User: A helix tyrosine, followed by two glutamates, marks this site on the HTH-type transcriptional repressor BluR. What does a nanobody need there?

Target: MSGGERPRKSEQAFRTIGEVAEELGVAPHVLRFWETRFPQLRPLKRSGGRRYYRPEDVQLLREIRTLLYEEGFTIEGAKKHLKERRALARTEAAPAPDAASPHRQALLEEARRLRGLAAELRALLAAH

Starting nanobody: QGQLVESGGGLVQPGGSLRLSCADAGDISTITNQAWYRQAPGKERELVARITRSGRISYADFVKGRFTISRDNAKSTLYLQMNSLKPEDTAMYYCARRSMSPDFVYPKDYWGQGTRVTVSA

Structure prediction before any mutation:
């Protein structure tokens, strides 16, 4: 069976610097400059010196473009913004809530009771 | 230079209003943000208001709702509506634009020559 669906190239494939430059509407040397300014970018270099970007790098390059071209950040402002987002994401790696929490169990029991009283009980519980 | 031209300044009584305009002949596709600055005699130039390409607006604290920045991209014109003017608003007002070409790695800033605003009793 030859019908295995390949992932769309643009979403999951490594991208060359030329492909990314075309997507973002910037010259390739601008992308090389961003590599020197944004340490989160980790391009892959192959023999012969060609650059490839992983999907996560392409997403970061899209964010950098938006910050600089659409939101008016300076390079340093964009670096600070991205650093703050990473720090925030790290702190929002929340401790796993206790699934057996007595509070949660009490809410679930209340939801069951309300379900017997009204068709909308499940919606009420989801609001909690 | 002749790329940014401010107009609309003048003499006004306290509590009055003025509308500043900035005609900008630059390539709108490269503009990343536009702003108004002011400089009173003996003071450093300071930001008054900024609008980004995406339309995000910010004001200096001293504006306190009295001024409104806006733009008309079809006319390539930036505006500053100034209401409830005070004597301390007396300054030279400058239009500024930041542009970033797809081919360059650094932004370029462009300034008008300014328009004078005088608020006096």
């Amino acid at each position: 069976m030859s019908g295995g669906e390949r992932p769309r190239k643009s979403e999951q494939a490594f991208r060359t610097i030329g492909e990314v430059a075309e997507e973002l509407g910037v010259a390739p040397h601008v992308l090389r400059f961003w590599e020197t300014r944004f340490p989160q970018l980790r391009p892959l270099k192959r023999s012969g010196g060609r650059r490839y970007y992983r999907p996560e790098d392409v997403q970061l390059l899209r964010e950098i473009r938006t910050l600089l071209y659409e939101e008016g950040f300076t390079i340093e402002g964009a670096k600070k913004h991205l650093k703050e987002r990473r720090a925030l994401a790290r702190t929002e790696a929340a401790p796993a809530p206790d699934a057996a929490s007595p509070h949660r169990q009490a809410l679930l029991e209340e939801a069951r009771r309300l379900r017997g009283l009204a068709a909308e009980l499940r919606a009420l519980l989801a609001a909690h | 230079q002749g790329q940014l031209v401010e107009s609309g300044g003048g003499l006004v009584q306290p509590g009055g209003s003025l509308r500043l305009s900035c005609a900008d002949a630059g390539d709108i596709s490269t503009i990343t943000n536009q702003a108004w600055y002011r400089q009173a005699p003996g003071k450093e130039r300071e930001l008054v208001a900024r609008i980004t390409r995406s339309g995000r607006i910010s004001y200096a604290d001293f504006v306190k709702g009295r001024f409104t920045i806006s733009r008309d991209n079809a006319k390539s014109t930036l505006y500053l509506q100034m209401n409830s003017l005070k004597p301390e608003d007396t300054a030279m007002y400058y239009c500024a634009r930041r542009s970033m070409s797809p081919d360059f790695v650094y932004p370029k800033d462009y300034w008008g020559q300014g328009t004078r605003v005088t608020v006096s009793a």

Model: All structures and outcomes here are computed, and none is measured. Numbering runs sequentially along each chain, not by an antibody scheme. The nanobody's CDR1 loop meets that tyrosine, target Tyr69, CDR2 faces Glu70 and Glu71, and CDR3 reaches from Tyr69 to the helix bearing Val30 and Phe33. Each round is compared with the parent, the best design so far.

User: Binder Thr32 rests against target Tyr69. What does p.Thr32Val do?

Model: Predicted affinity falls, and no reliable pose emerges. Valine is similar in size, so the lost hydroxyl may matter.

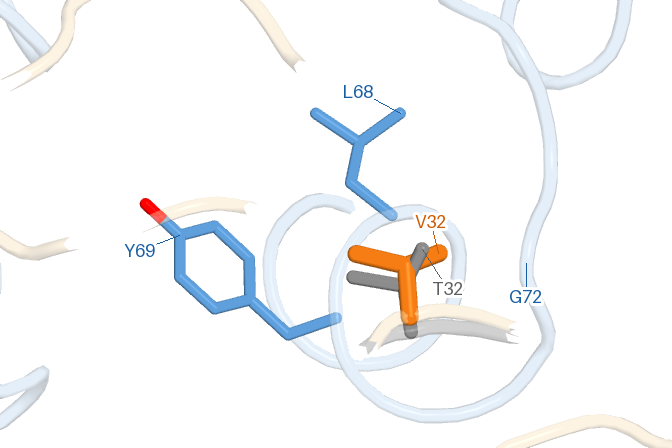
The p.Thr32Val change on the parent's pose, old side chain gray and new orange, with target Leu68, Tyr69 and Gly72 in blue. The close-ups each come from a single predicted structure, whose polar contacts are dashed; the text counts only contacts that most of the models share.

User: Binder Ser54 lies against target Glu70, shares a backbone hydrogen bond with it, and also hydrogen-bonds to Glu71. What about p.Ser54Tyr?

Model: It ranks worse and cannot be placed with confidence. A large ring probably fits poorly where the backbones come so close.

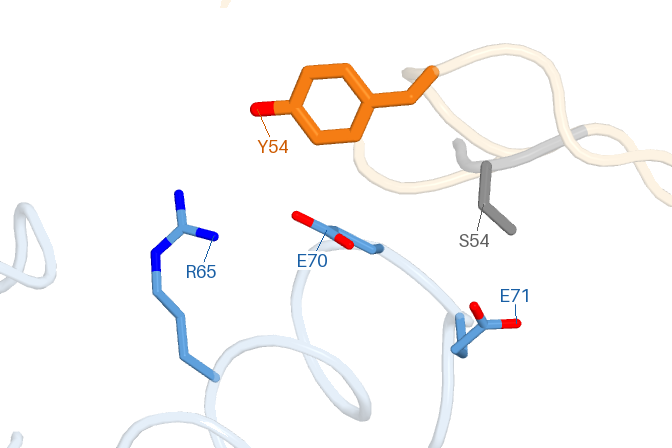
The p.Ser54Tyr change with target Arg65, Glu70 and Glu71.

User: And p.Ser54Ile, replacing the same serine?

Model: This ranks worse too, with an uncertain pose. Both replacements add bulk, suggesting that a small polar residue suits these glutamates.

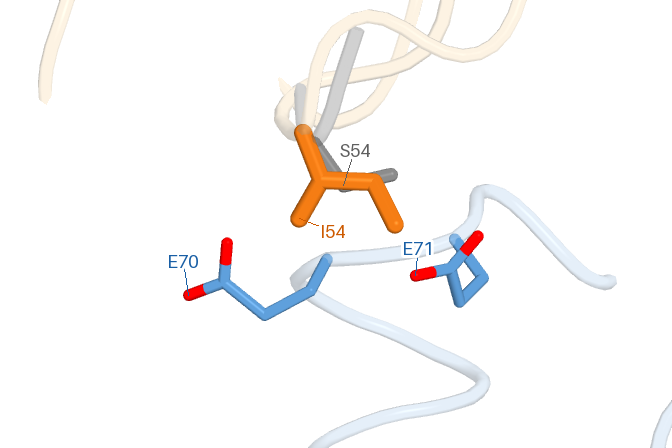
The p.Ser54Ile change on the parent's pose, with target Glu70 and Glu71.

User: Binder Arg53 leans on target Glu70 and forms a salt bridge with it. How does p.Arg53Leu fare?

Model: Predicted affinity falls sharply. There is no dependable pose, but leucine cannot pair with a carboxylate, which may explain the loss.

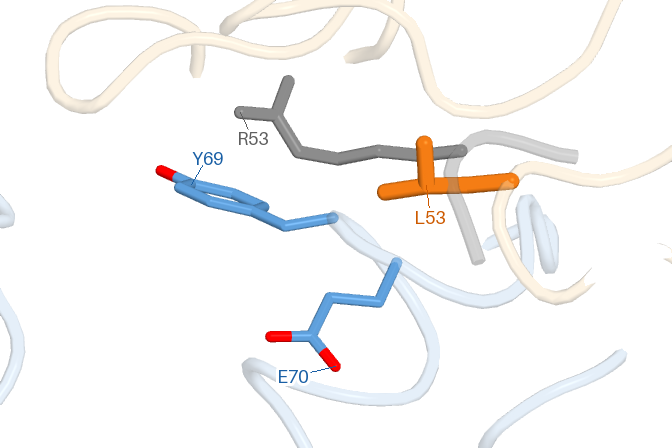
The p.Arg53Leu change with target Tyr69 and Glu70.

User: What if p.Thr32Ile replaces the threonine beside target Tyr69?

Model: The variant ranks far worse, and its placement is unresolved. Extra bulk may compound the loss of the hydroxyl.

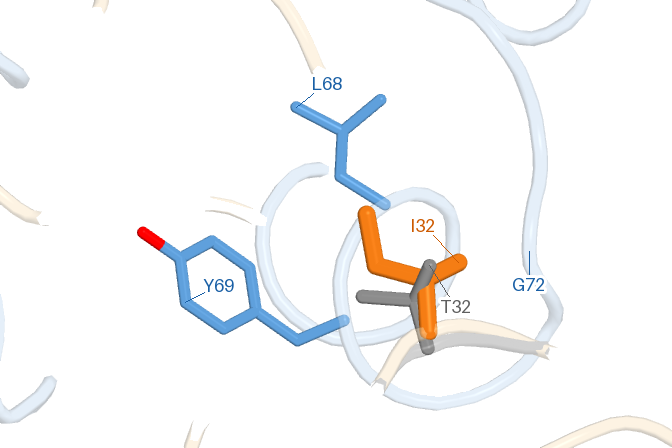
The p.Thr32Ile change on the parent's pose, with target Leu68, Tyr69 and Gly72.

User: Binder Arg56 forms a salt bridge with target Glu71. What follows from p.Arg56Glu?

Model: Predicted affinity falls, with no trustworthy pose. Reversing the charge probably turns attraction into repulsion.

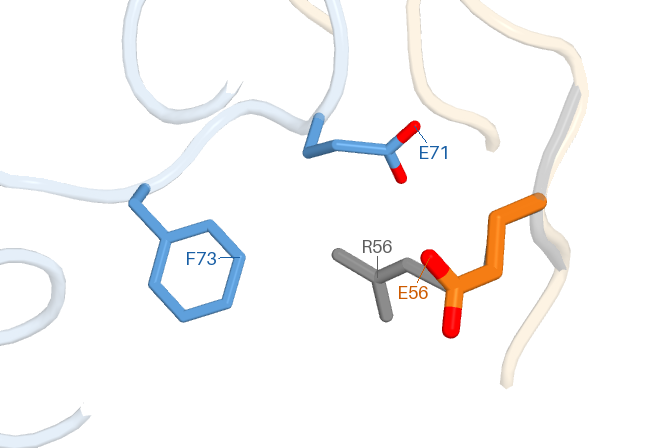
The p.Arg56Glu change on the parent's pose, with target Glu71 and Phe73.

User: Binder Ile28, in CDR1, has no consistent contact with the target. What about p.Ile28Thr?

Model: The ranking is essentially unchanged, so the parent stays. Threonine finds no lasting contact either, which likely explains the indifference.

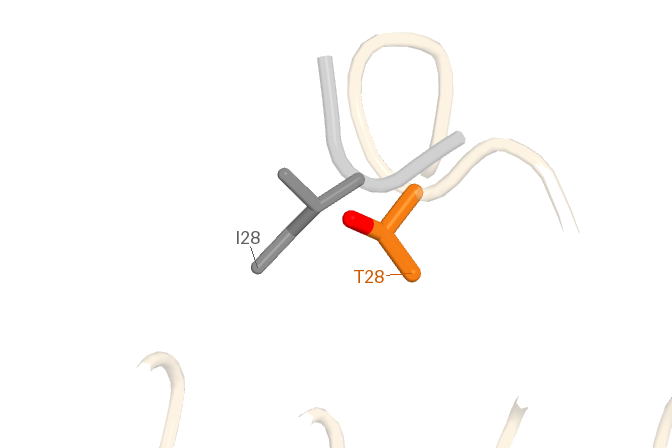
The p.Ile28Thr change with the parent laid onto the new pose and no target residue close enough to draw.

User: Suppose p.Thr32Arg replaces the threonine touching target Tyr69?

Model: That ranks far worse and yields no convincing pose. Like isoleucine, arginine may simply be too large here.

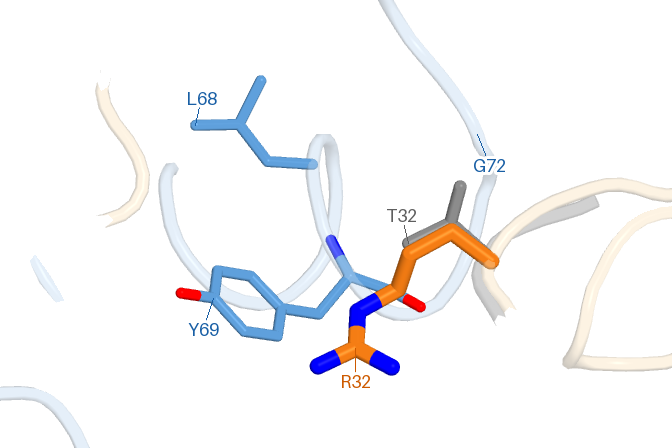
The p.Thr32Arg change on the parent's pose, with target Leu68, Tyr69 and Gly72.

User: In CDR3, binder Phe104 only grazes target Val30. What does p.Phe104Pro do?

Model: Predicted affinity falls steeply, and the pose is uncertain. So slight a contact does not explain this; proline may distort the loop by restricting its backbone.

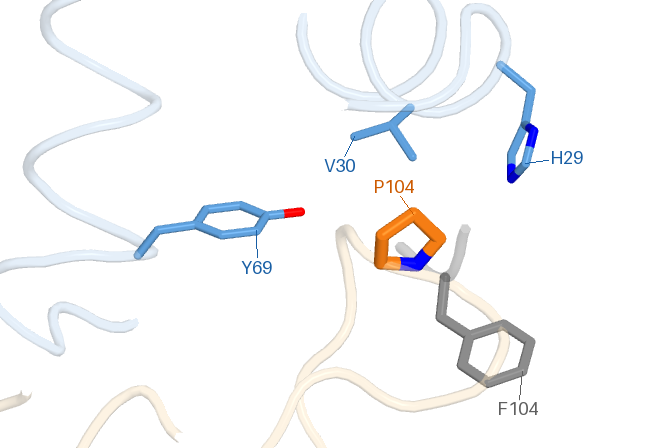
The p.Phe104Pro change on the parent's pose, with target His29, Val30 and Tyr69.

User: Binder Arg98, also in CDR3, just brushes target Thr74. And p.Arg98Glu?

Model: It ranks far worse, with no settled placement. The old contact says little, but a negative charge might disturb the loop or be repelled by the target's glutamates.

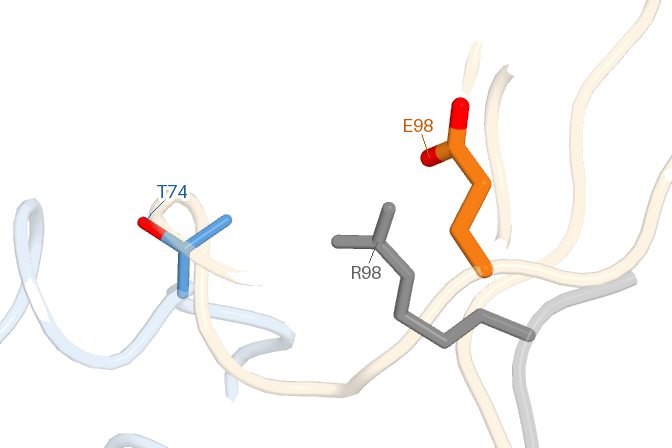
The p.Arg98Glu change on the parent's pose, with target Thr74.

User: Binder Met100 in CDR3 sits against target Leu68 and Tyr69. How does p.Met100Leu compare?

Model: Predicted affinity rises, and this variant becomes the parent. Leu100 packs against Tyr69. No added contact explains the gain, though a less flexible hydrophobic side chain may cost less to hold in place.

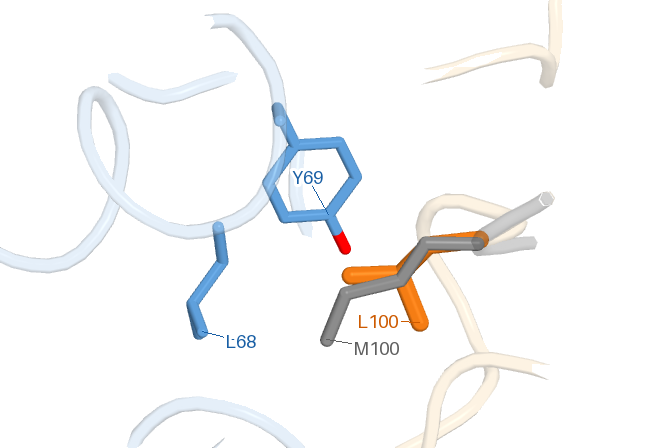
The p.Met100Leu change with target Leu68 and Tyr69, the previous parent laid onto the new pose.

User: With Leu100 in place, binder Thr32 still touches target Tyr69. What does p.Thr32Val do now?

Model: It ranks worse and is not kept. Val32 still meets Tyr69, but the pose shifts, and binder Arg56 gains a hydrogen bond to the backbone of target Glu71. Packing alone apparently does not replace threonine.

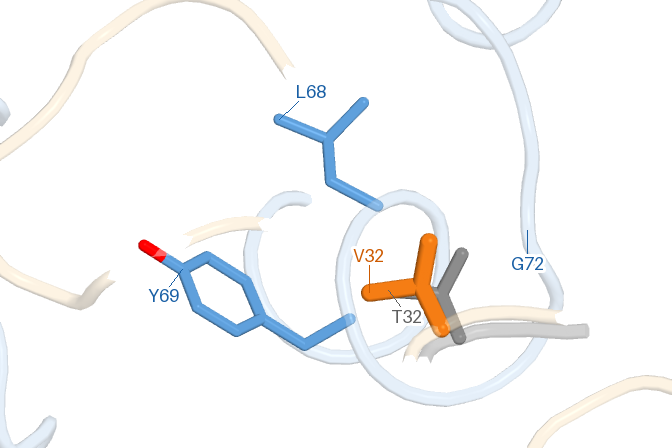
The p.Thr32Val change with target Leu68, Tyr69 and Gly72.

User: Binder Tyr106 in CDR3 lies on target Phe33 and, in this parent, hydrogen-bonds to target Arg37. What about p.Tyr106Glu?

Model: This ranks better and is carried forward alongside Leu100. Glu106 forms a salt bridge with Arg37, so a charge pair may be worth more here than the ring.

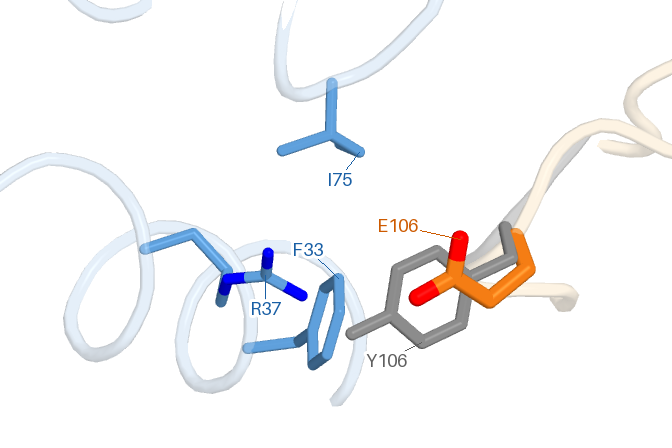
The p.Tyr106Glu change with target Phe33, Arg37 and Ile75, the previous parent laid onto the new pose.

User: On the parent with Leu100 and Glu106, what happens when p.Thr32Val alters the contact with target Tyr69?

Model: Predicted affinity falls a long way, so threonine stays. Val32 touches target Tyr69 and Gly72, while new hydrogen bonds link binder Tyr37 to target His128 and binder Thr52 to the backbone of target Glu70. These gains do not explain the drop; the missing hydroxyl remains a plausible cause.

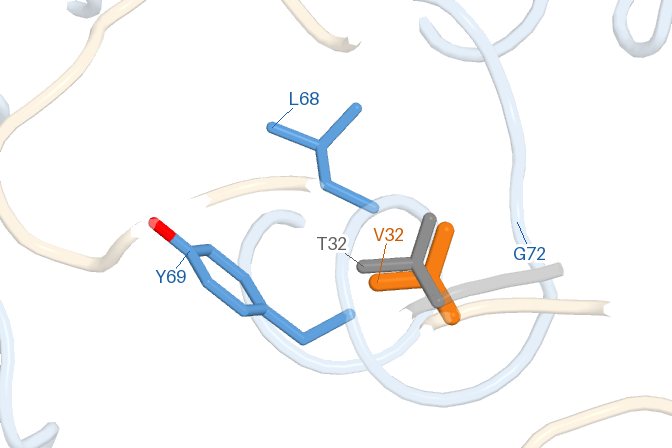
The p.Thr32Val change beside target Leu68, Tyr69 and Gly72.

User: Binder Asn33 in CDR1 rests on target Gly72, a loop residue, and hydrogen-bonds to its backbone. What does p.Asn33Leu do?

Model: It ranks better and becomes the parent. Leu33 loses the hydrogen bond and only skims Gly72, so its contacts do not account for the gain. Perhaps leucine is easier to bury or helps neighbouring residues settle.

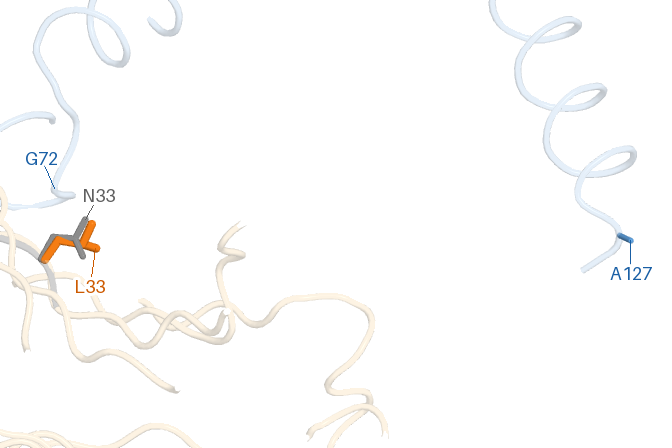
The p.Asn33Leu change with target Gly72 and Ala127.

User: Which design ranks best overall?

Model: The one carrying p.Asn33Leu/p.Met100Leu/p.Tyr106Glu. It ranks far better than the start, and its interface is predicted with confidence.

Its sequence: QGQLVESGGGLVQPGGSLRLSCADAGDISTITLQAWYRQAPGKERELVARITRSGRISYADFVKGRFTISRDNAKSTLYLQMNSLKPEDTAMYYCARRSLSPDFVEPKDYWGQGTRVTVSA

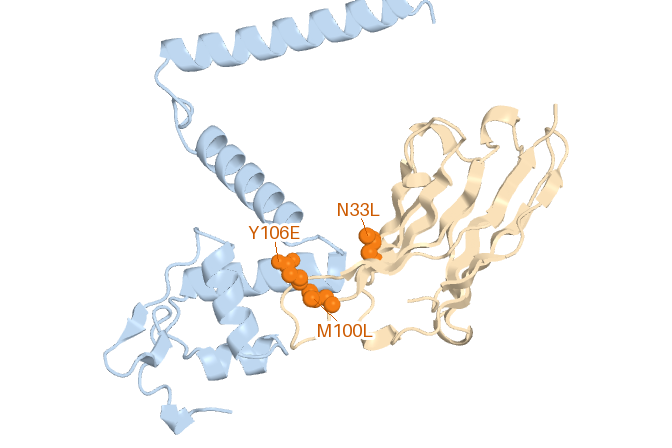
The whole final complex, target pale blue and binder pale orange, with side chains that differ from the start as orange spheres.

User: What does this target want from a binder?

Model: The predictions favor a polar, positively charged CDR2 against target Glu70 and Glu71. In the best design, binder Arg53 and Ser54 make backbone hydrogen bonds with Glu70, while Glu71 takes packing from Thr52, a hydrogen bond from Ser54 and a salt bridge from Arg56.

Around target Tyr69, they favor a small hydroxyl-bearing threonine at binder position 32 and leucine at 100, which also touches target Leu68 in the best design. Leucine is preferred to asparagine at 33, and arginine to glutamate at 98, where it now hydrogen-bonds to the backbone of target Gly72.

Further along CDR3, binder Ser101, Pro102 and Asp103 make hydrogen bonds involving backbone atoms with target Tyr69, Ala27 and His29, and binder Val105 covers target Val30 and Phe33, though no round tests these positions. Glutamate is favored at 106, but in the best design it rests on Phe33 without the Arg37 salt bridge, so that pairing is uncertain.

The predictions argue against bulk at binder positions 32 and 54, valine at 32, removing the positive charge at 53, reversing it at 56 or 98, and proline at 104.